A minibinder against a bacterial 2'-5' RNA ligase

The binder covers a patch of the ligase where short strand segments meet loops rich in glycine and proline. The patch offers hydrophobic side chains, exposed backbone and flanking lysines.

Target sequence: MRKLLNELRNDLSLICPTHIQRPEEVFFPHITLVPEQSLYGVPWGPRIACISIKLWSRYAGTLEILRLGYEVEQRLYAFSPFSLKLMESSLHLLKDERTRLYKLRLKALLPGRNV

Starting binder, 94 residues: MSKDNVIEKSKKALELLEKAYKEKFGNQKLVEEIKSILRDLVEKGDLPEEIKSQFRDFIDMLEFDSKSLKKHADMLYPSLRKSLEMAKDYGENN

A model of the two together, with the target as the first chain:
């Protein structure tokens, strides 16, 4: 899990600031990586991690969030350190009518616990 | 599902697993057949919950695309084989 999150952070930071934990003070745009649940799988075999990628924007209109969202998806498609499967994505305008969230959920296939 | 059906389905899945591994899980038809048997064993098999839980996790792993399965084939094959042998042995001994 930690290696996966660090590799994702390093890669996605080329797009915009990327955090594993949401900092107290943030600037826009930014990305947060959120592990959704514990790893699961058999002890002697591969495991699955579930992660949410949250892209945050306050650009007036949709141009920034759509462009950055496309760039995120392109990097995830090319991401080679781990096998990823994109499960779903969604775009939201928050209650402040100013902040937009692009959320992607993914699964990653990881080596077993002993590796 | 009776004990004999658990044994029969586990043996069939092991046979399919050997064939699927020869192509490093690139044959999607074989992967889908294996997933179908695993679902049957989870839903209907007279098996311990521990074994059913393992099969649910393998079904999730087999939902990855063929490129991903090929990359992890050498870890996936022995681990799934072990779980299927445990199911077969349980059916034979209980």
């Amino acid at each position: 899990m930690r290696k996966l999150l660090n590799e994702l952070r390093n890669d996605l930071s080329l797009i915009c600031p990327t955090h594993i934990q949401r900092p107290e003070e943030v600037f826009f745009p930014h990305i947060t990586l959120v592990p959704e649940q514990s790893l699961y799988g058999v002890p002697w075999g591969p495991r699955i991690a579930c992660i949410s990628i949250k892209l945050w924007s306050r650009y007036a209109g949709t141009l920034e969030i759509l462009r950055l969202g496309y760039e995120v998806e392109q990097r995830l498609y090319a991401f080679s350190p781990f096998s990823l499967k994109l499960m779903e994505s969604s775009l939201h305008l928050l209650k402040d009518e100013r902040t937009r969230l692009y959320k992607l959920r993914l699964k990653a296939l990881l080596p077993g616990r002993n590796v | 599902m009776s004990k004999d059906n658990v044994i029969e389905k586990s043996k069939k899945a092991l046979e399919l697993l050997e064939k699927a591994y020869k192509e490093k899980f690139g044959n999607q038809k074989l992967v889908e057949e294996i997933k179908s048997i695993l679902r049957d064993l989870v839903e209907k098999g007279d098996l311990p919950e521990e074994i059913k839980s393992q099969f649910r996790d393998f079904i999730d792993m087999l939902e990855f695309d063929s490129k991903s399965l090929k990359k992890h084939a050498d870890m996936l094959y022995p681990s799934l084989r072990k779980s299927l042998e445990m199911a077969k042995d349980y059916g034979e001994n209980n």

The binder meets this surface with its third and fourth helices and the loop between them. All structures and outcomes here are computed by structure prediction, with nothing measured in a lab. Each variant is built on the best design so far, called the reference, and compared with it.

The first substitution is glutamate 63 to serine, in helix 3, where the glutamate grazes target Lys85. Carrying it, the binder is predicted to bind about as well as the reference, which stays. Serine also grazes Lys85, suggesting that the negative charge contributes little.

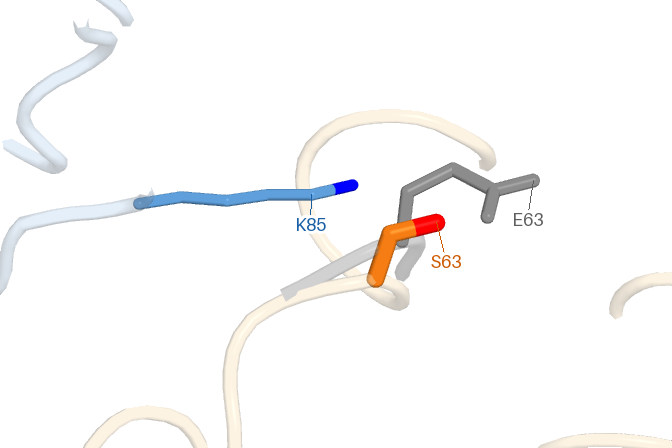
Glutamate 63 to serine beside target Lys85, with the old side chain gray, the new one orange and target residues blue. Throughout, dashed lines are the polar contacts of just the one model drawn; the description keeps to bonds found in a majority of the models.

Lysine 71 to arginine alters a helix 4 residue that only brushes target Ser80, Pro81, Phe82 and Ser83. In the model it greatly enhances binding, and this variant becomes the reference. Arg71 hydrogen bonds to target Ser83 and the Ser80 backbone, while binder His72 gains a hydrogen bond to the target's Leu109 backbone and packing against Leu110. Arginine's broad guanidinium group probably bridges acceptors that lysine's single amine cannot.

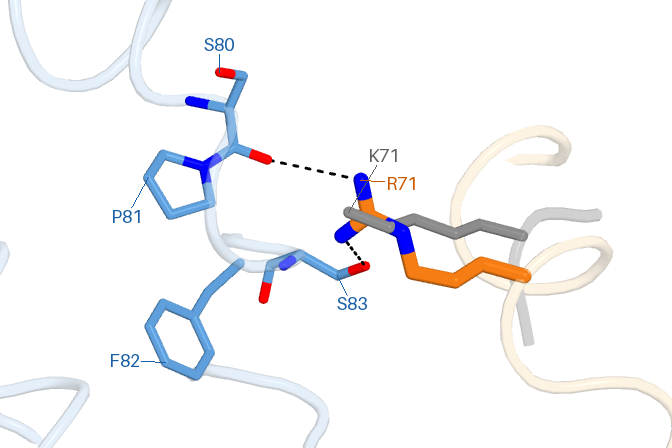
Lysine 71 to arginine, with target Ser80, Pro81, Phe82 and Ser83.

Aspartate 57 to isoleucine replaces a helix 3 residue that lies against target Tyr40 and Gly41 and hydrogen bonds to the Gly41 backbone. The variant is expected to bind less tightly and is dropped. Isoleucine keeps the packing but loses the hydrogen bond, a likely cause. Binder Asp60 also stops packing on target Tyr40, and Arg71 loses its bond to target Ser80.

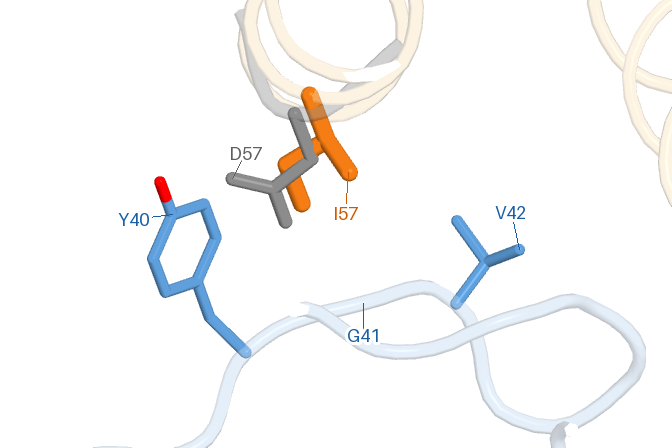
Aspartate 57 to isoleucine, with target Tyr40, Gly41 and Val42.

Methionine 61 to isoleucine changes the helix 3 side chain resting on target Pro46, Ile48 and Leu109. The predicted interaction matches that of the reference, so methionine stays. Isoleucine touches the same residues, and this hydrophobic patch seems to accept either shape.

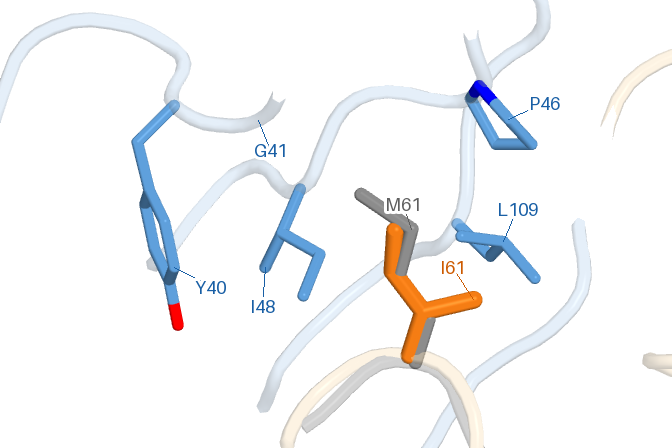
Methionine 61 to isoleucine, with target Pro46, Ile48, Leu109 and nearby residues.

One variant combines glutamate 63 to lysine, histidine 72 to methionine and lysine 82 to leucine. In the reference, Glu63 contacts target Lys85, His72 holds target Leu109 and Leu110, and Lys82 leans on target Trp44. Modeled together, they severely impair binding and are discarded. No reliable complex emerges. Charge repulsion from Lys85 or loss of the histidine's hydrogen bond could contribute, but neither is isolated.

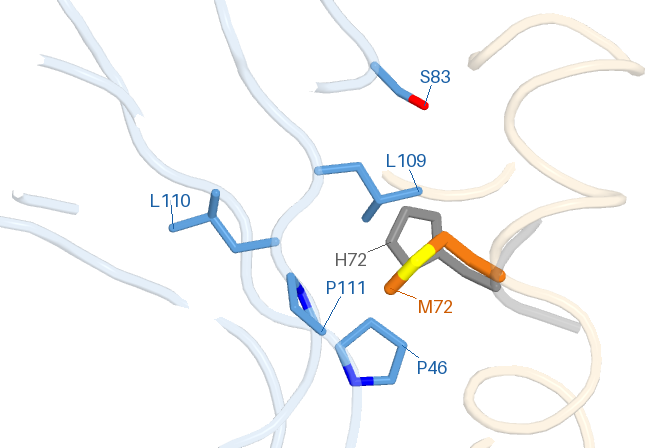
Histidine 72 to methionine, with target Pro46, Ser83, Leu109, Leu110 and Pro111.

Another joins phenylalanine 58 to methionine, phenylalanine 64 to tyrosine and histidine 72 to phenylalanine. Phe58 covers target Val42, and His72 bonds to the target's Leu109 backbone. Phe64, in the loop, nestles among target Ile48, Ser83 to Lys85, and Lys107 to Leu109. The variant is expected to bind far less tightly and is set aside. Its placement is uncertain, so the cause cannot be traced.

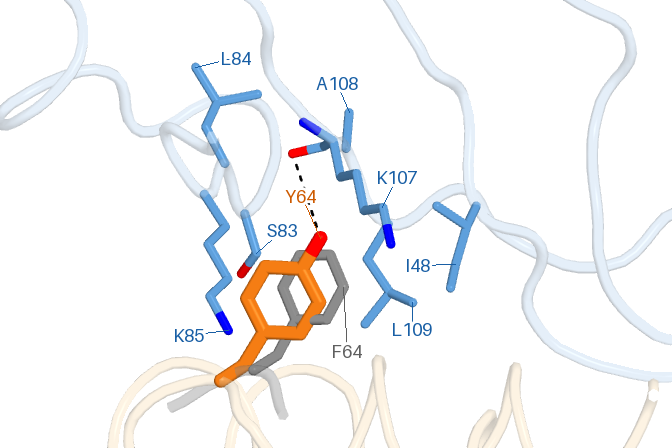
Phenylalanine 64 to tyrosine, with target Ile48, Ser83 to Lys85, and Lys107 to Leu109.

Isoleucine 37 to valine shortens a helix 2 residue with no lasting target contact. The predicted interaction is about as strong as before, and the reference stays. Valine is likewise off the interface, which probably explains the tolerance.

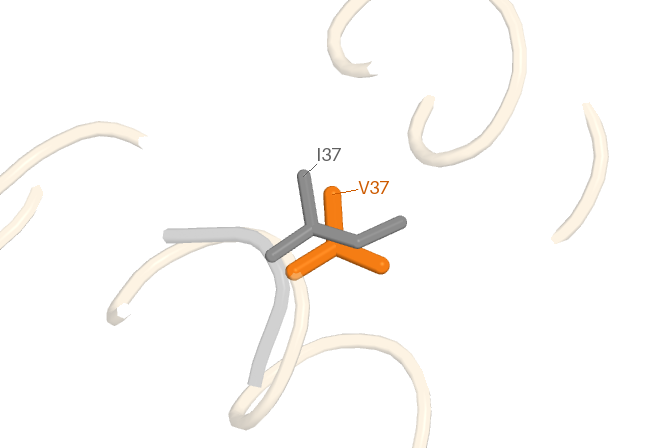
Isoleucine 37 to valine, with no target residue near enough to draw.

Glutamine 54 to histidine puts a ring in helix 3 where glutamine meets target Val42 and Trp44. It appears to impair modeled binding and is not adopted. Histidine keeps both partners and binder Met86 gains contact with Trp44, but binder Asp60 and Met75 lose packing on target Tyr40 and Pro111, respectively. The local contacts do not explain the decline.

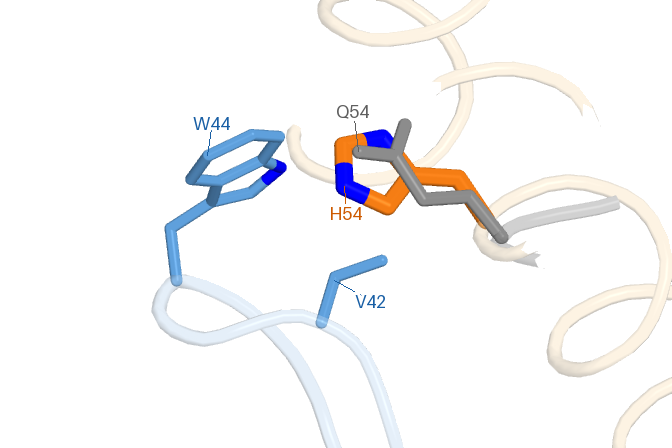
Glutamine 54 to histidine, with target Val42 and Trp44.

Next come glutamine 54 to isoleucine, phenylalanine 64 to tyrosine and serine 79 to leucine together. Gln54 and Ser79 both touch target Trp44, Gln54 also touches Val42, and Phe64 sits against the target's strands. Binding is expected to be much weaker, and the reference is kept. The model finds no dependable arrangement, leaving the individual effects unknown.

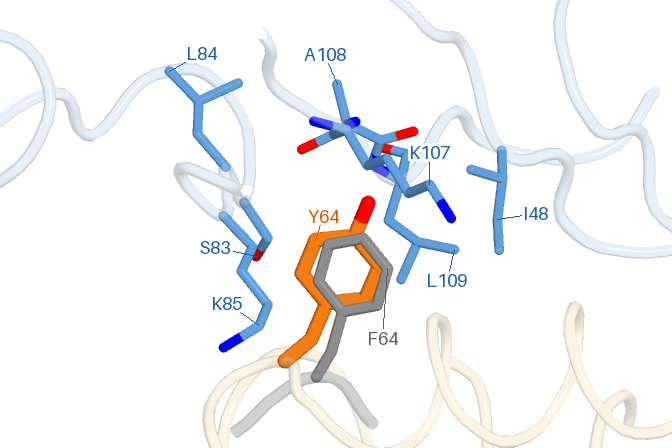
Phenylalanine 64 to tyrosine among target Ile48, Leu84, Leu109 and their neighbors.

Phenylalanine 64 to tyrosine is then made alone, adding a hydroxyl to the ring lodged among target Ile48, Leu84, Ala108 and Leu109. The predicted interaction is far weaker, so phenylalanine stays. Again the binder has no well-defined position. The site probably lacks room or a polar partner for the hydroxyl, and this substitution could by itself account for both earlier combinations containing it.

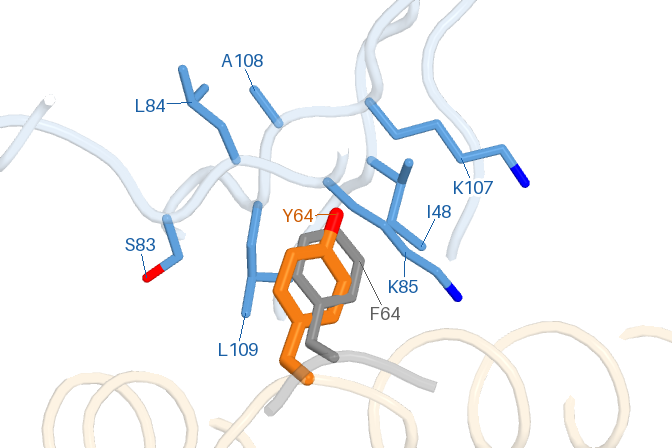
Phenylalanine 64 to tyrosine, with target Ile48, Ser83 to Lys85, and Lys107 to Leu109.

Methionine 75 to glutamate places a charge in helix 4, where methionine lies across target Gly45, Pro46, Pro111 and Gly112. It enhances modeled binding, giving a new reference. Glutamate keeps the packing on Gly45, Pro46 and Pro111 and hydrogen bonds to the Gly112 backbone, while binder Met86 gains contact with target Trp44. Its stem likely serves the prolines while its carboxylate satisfies exposed backbone.

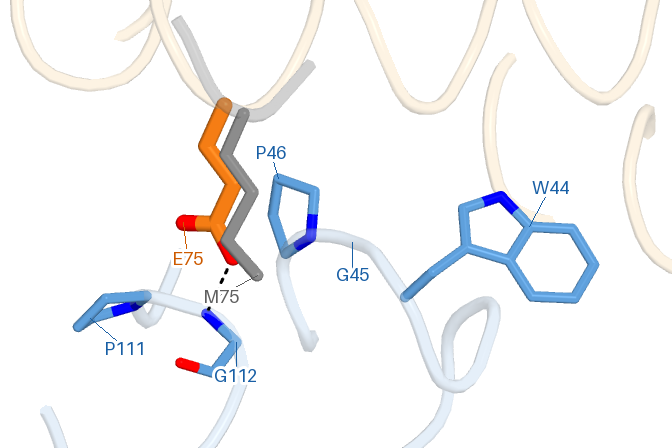
Methionine 75 to glutamate, with target Trp44, Gly45, Pro46, Pro111 and Gly112.

Aspartate 89 to serine removes a helix 4 charge that has no persistent target contact. The variant is expected to bind about as well as the reference, which is retained. Serine makes no steady contact either, so the position seems peripheral.

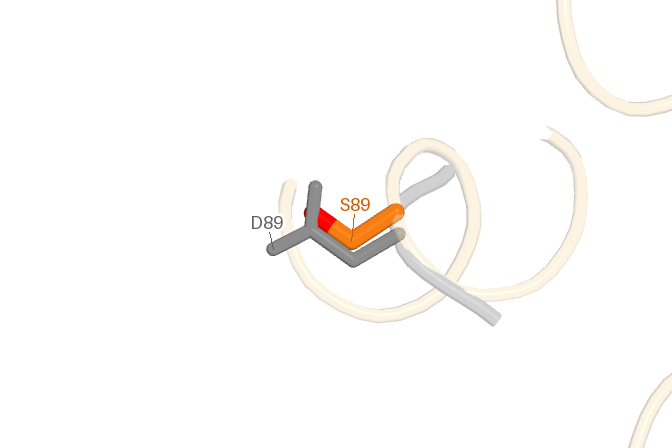
Aspartate 89 to serine, with no target residue close enough to show.

Aspartate 60 to tyrosine, histidine 72 to tryptophan and glutamate 75 to alanine are made together. The original residues hydrogen bond to target Tyr40, the Leu109 backbone and the Gly112 backbone, respectively. With this set, the predicted interaction is far weaker, and it is dropped. No credible complex forms in the model. Lost hydrogen bonds and added bulk are both plausible causes.

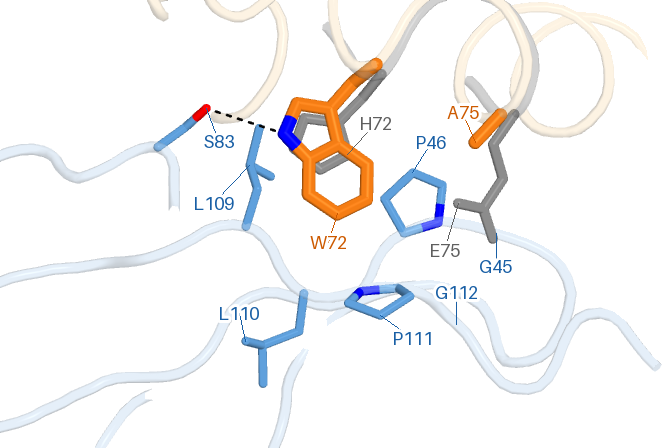
Histidine 72 to tryptophan and glutamate 75 to alanine, with target Gly45, Pro46, Ser83 and Leu109 to Gly112.

Leucine 76 to phenylalanine enlarges a helix 4 residue that just reaches target Pro46. It appears to impair modeled binding, so leucine stays. The ring does pack on Pro46, but binder Phe64 loses target Ile48, and His72 loses target Leu110 and its bond to Leu109. The extra bulk may push more valuable contacts apart.

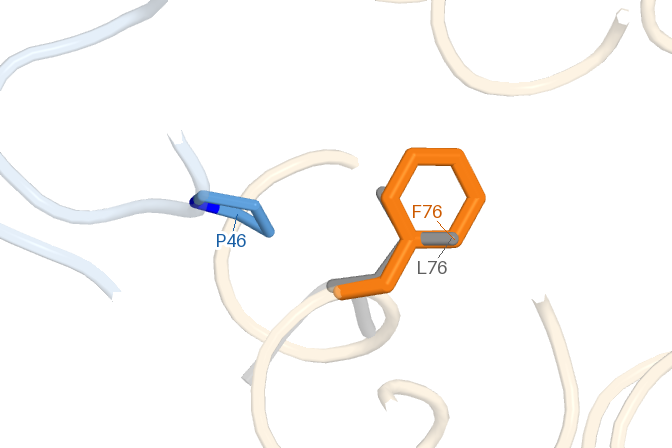
Leucine 76 to phenylalanine beside target Pro46.

Leucine 14 to methionine is combined with glutamine 54 to histidine and methionine 61 to isoleucine. Leu14, in helix 1, has no stable target contact, Gln54 meets target Val42 and Trp44, and Met61 meets target Pro46, Ile48 and Leu109. The variant is expected to bind more tightly and becomes the reference. Each position keeps its contact pattern, and binder Arg71 gains packing on target Phe82. On an earlier reference, His54 alone was unfavorable and Ile61 alone neutral, so the gain may depend on context and cannot be credited to one substitution.

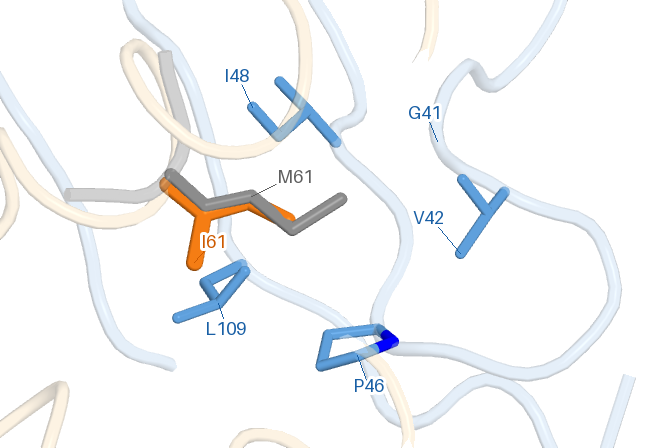
Methionine 61 to isoleucine, with target Gly41, Val42, Pro46, Ile48 and Leu109.

Aspartate 60 to histidine accompanies histidine 72 to phenylalanine and glutamate 75 to serine. Asp60 bonds to target Tyr40 and forms a salt bridge with Lys107, while His72 and Glu75 bond to the target backbone. The predicted interaction is far weaker, and the reference stands. His60 only skims the target, Phe72 packs without hydrogen bonding, and Ser75 reaches only target Pro46. The combined loss of polar contacts is the likely cause.

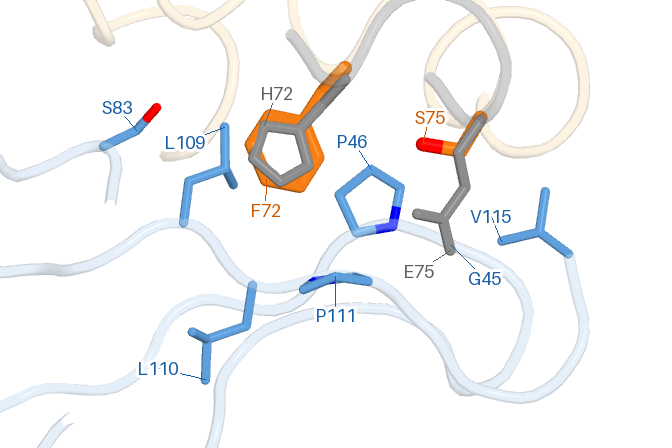
Histidine 72 to phenylalanine and glutamate 75 to serine, with target Pro46, Leu109, Leu110, Pro111 and nearby residues.

Aspartate 60 to glutamate, isoleucine 61 to threonine and arginine 71 to lysine form another set. Asp60 engages target Tyr40 and Lys107, Ile61 covers the hydrophobic patch, and Arg71 holds target Ser80, Phe82 and Ser83. Modeled binding is greatly impaired, and the set is discarded. Glu60 preserves the polar contacts, but Thr61 retains only target Leu109, Lys71 loses arginine's hydrogen bonds, and His72 loses its bond to Leu109. The earlier result at position 71 makes lysine a likely contributor, though threonine may share responsibility.

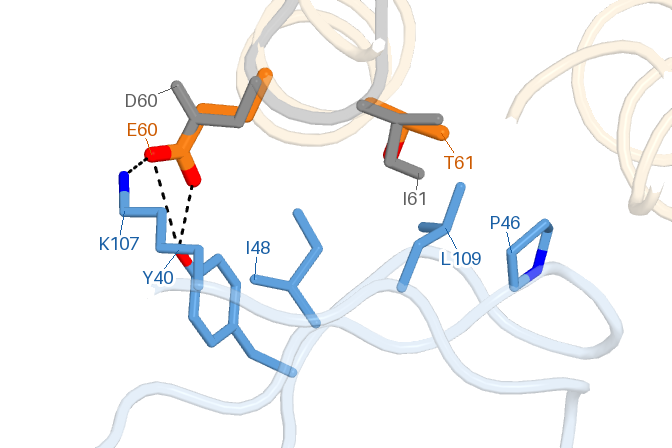
Aspartate 60 to glutamate and isoleucine 61 to threonine, with target Tyr40, Pro46, Ile48, Lys107 and Leu109.

Phenylalanine 64 to methionine puts a flexible chain in place of the ring seated against the target's strands. The variant is expected to bind far less tightly and is not kept. Methionine holds target Ser83 to Lys85 and Leu109 but misses Ile48, Lys107 and Ala108. Binder His72 loses its bond to target Leu109, although Glu63 gains a backbone bond with target Lys85. Hydrophobicity seems insufficient here without the ring's shape.

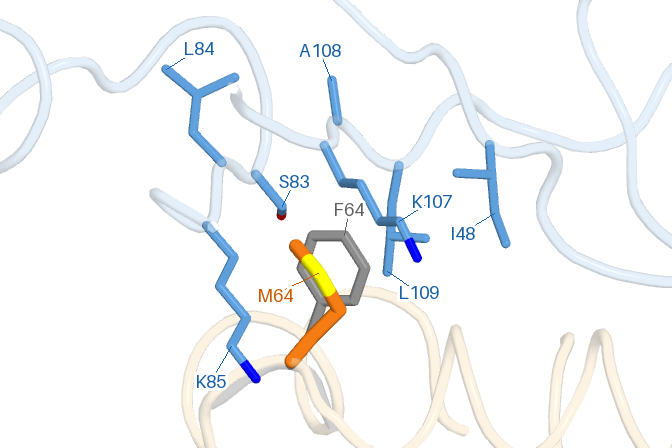
Phenylalanine 64 to methionine, with target Ile48, Ser83 to Lys85, and Lys107 to Leu109.

The best design carries Met14, His54, Ile61, Arg71 and Glu75. Its modeled interface is confident, and it is predicted to bind far better than the starting design.

Final sequence: MSKDNVIEKSKKAMELLEKAYKEKFGNQKLVEEIKSILRDLVEKGDLPEEIKSHFRDFIDILEFDSKSLKRHADELYPSLRKSLEMAKDYGENN

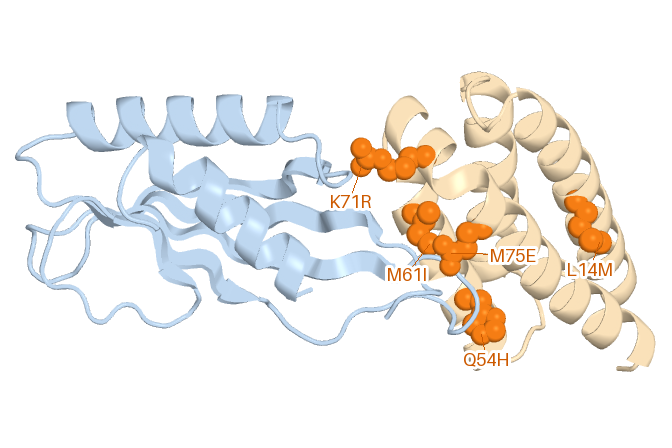
The final complex, with the target pale blue, the binder pale orange and side chains that differ from the start as orange spheres.

The predictions favor a closely fitted hydrophobic center: phenylalanine at binder position 64 against the target's strands, and isoleucine or methionine at 61 over target Pro46, Ile48 and Leu109. Around it they favor side chains that hydrogen bond to exposed target backbone, with Asp57 reaching Gly41, Arg71 reaching Ser80 as well as Ser83, and Glu75 reaching Gly112. Binder His72, bonded to target Leu109, and an acid at 60, paired with target Tyr40 and Lys107, also look worth keeping, though they were changed only in combinations. Binder residues 54, 79, 82 and 86 pack around target Trp44, with less clear preferences, while 37, 63 and 89 tolerate the smaller residues tried. The predictions argue against tyrosine or methionine at 64, lysine at 71, phenylalanine at 76, and giving up a hydrogen bond to the target backbone for hydrophobic packing alone.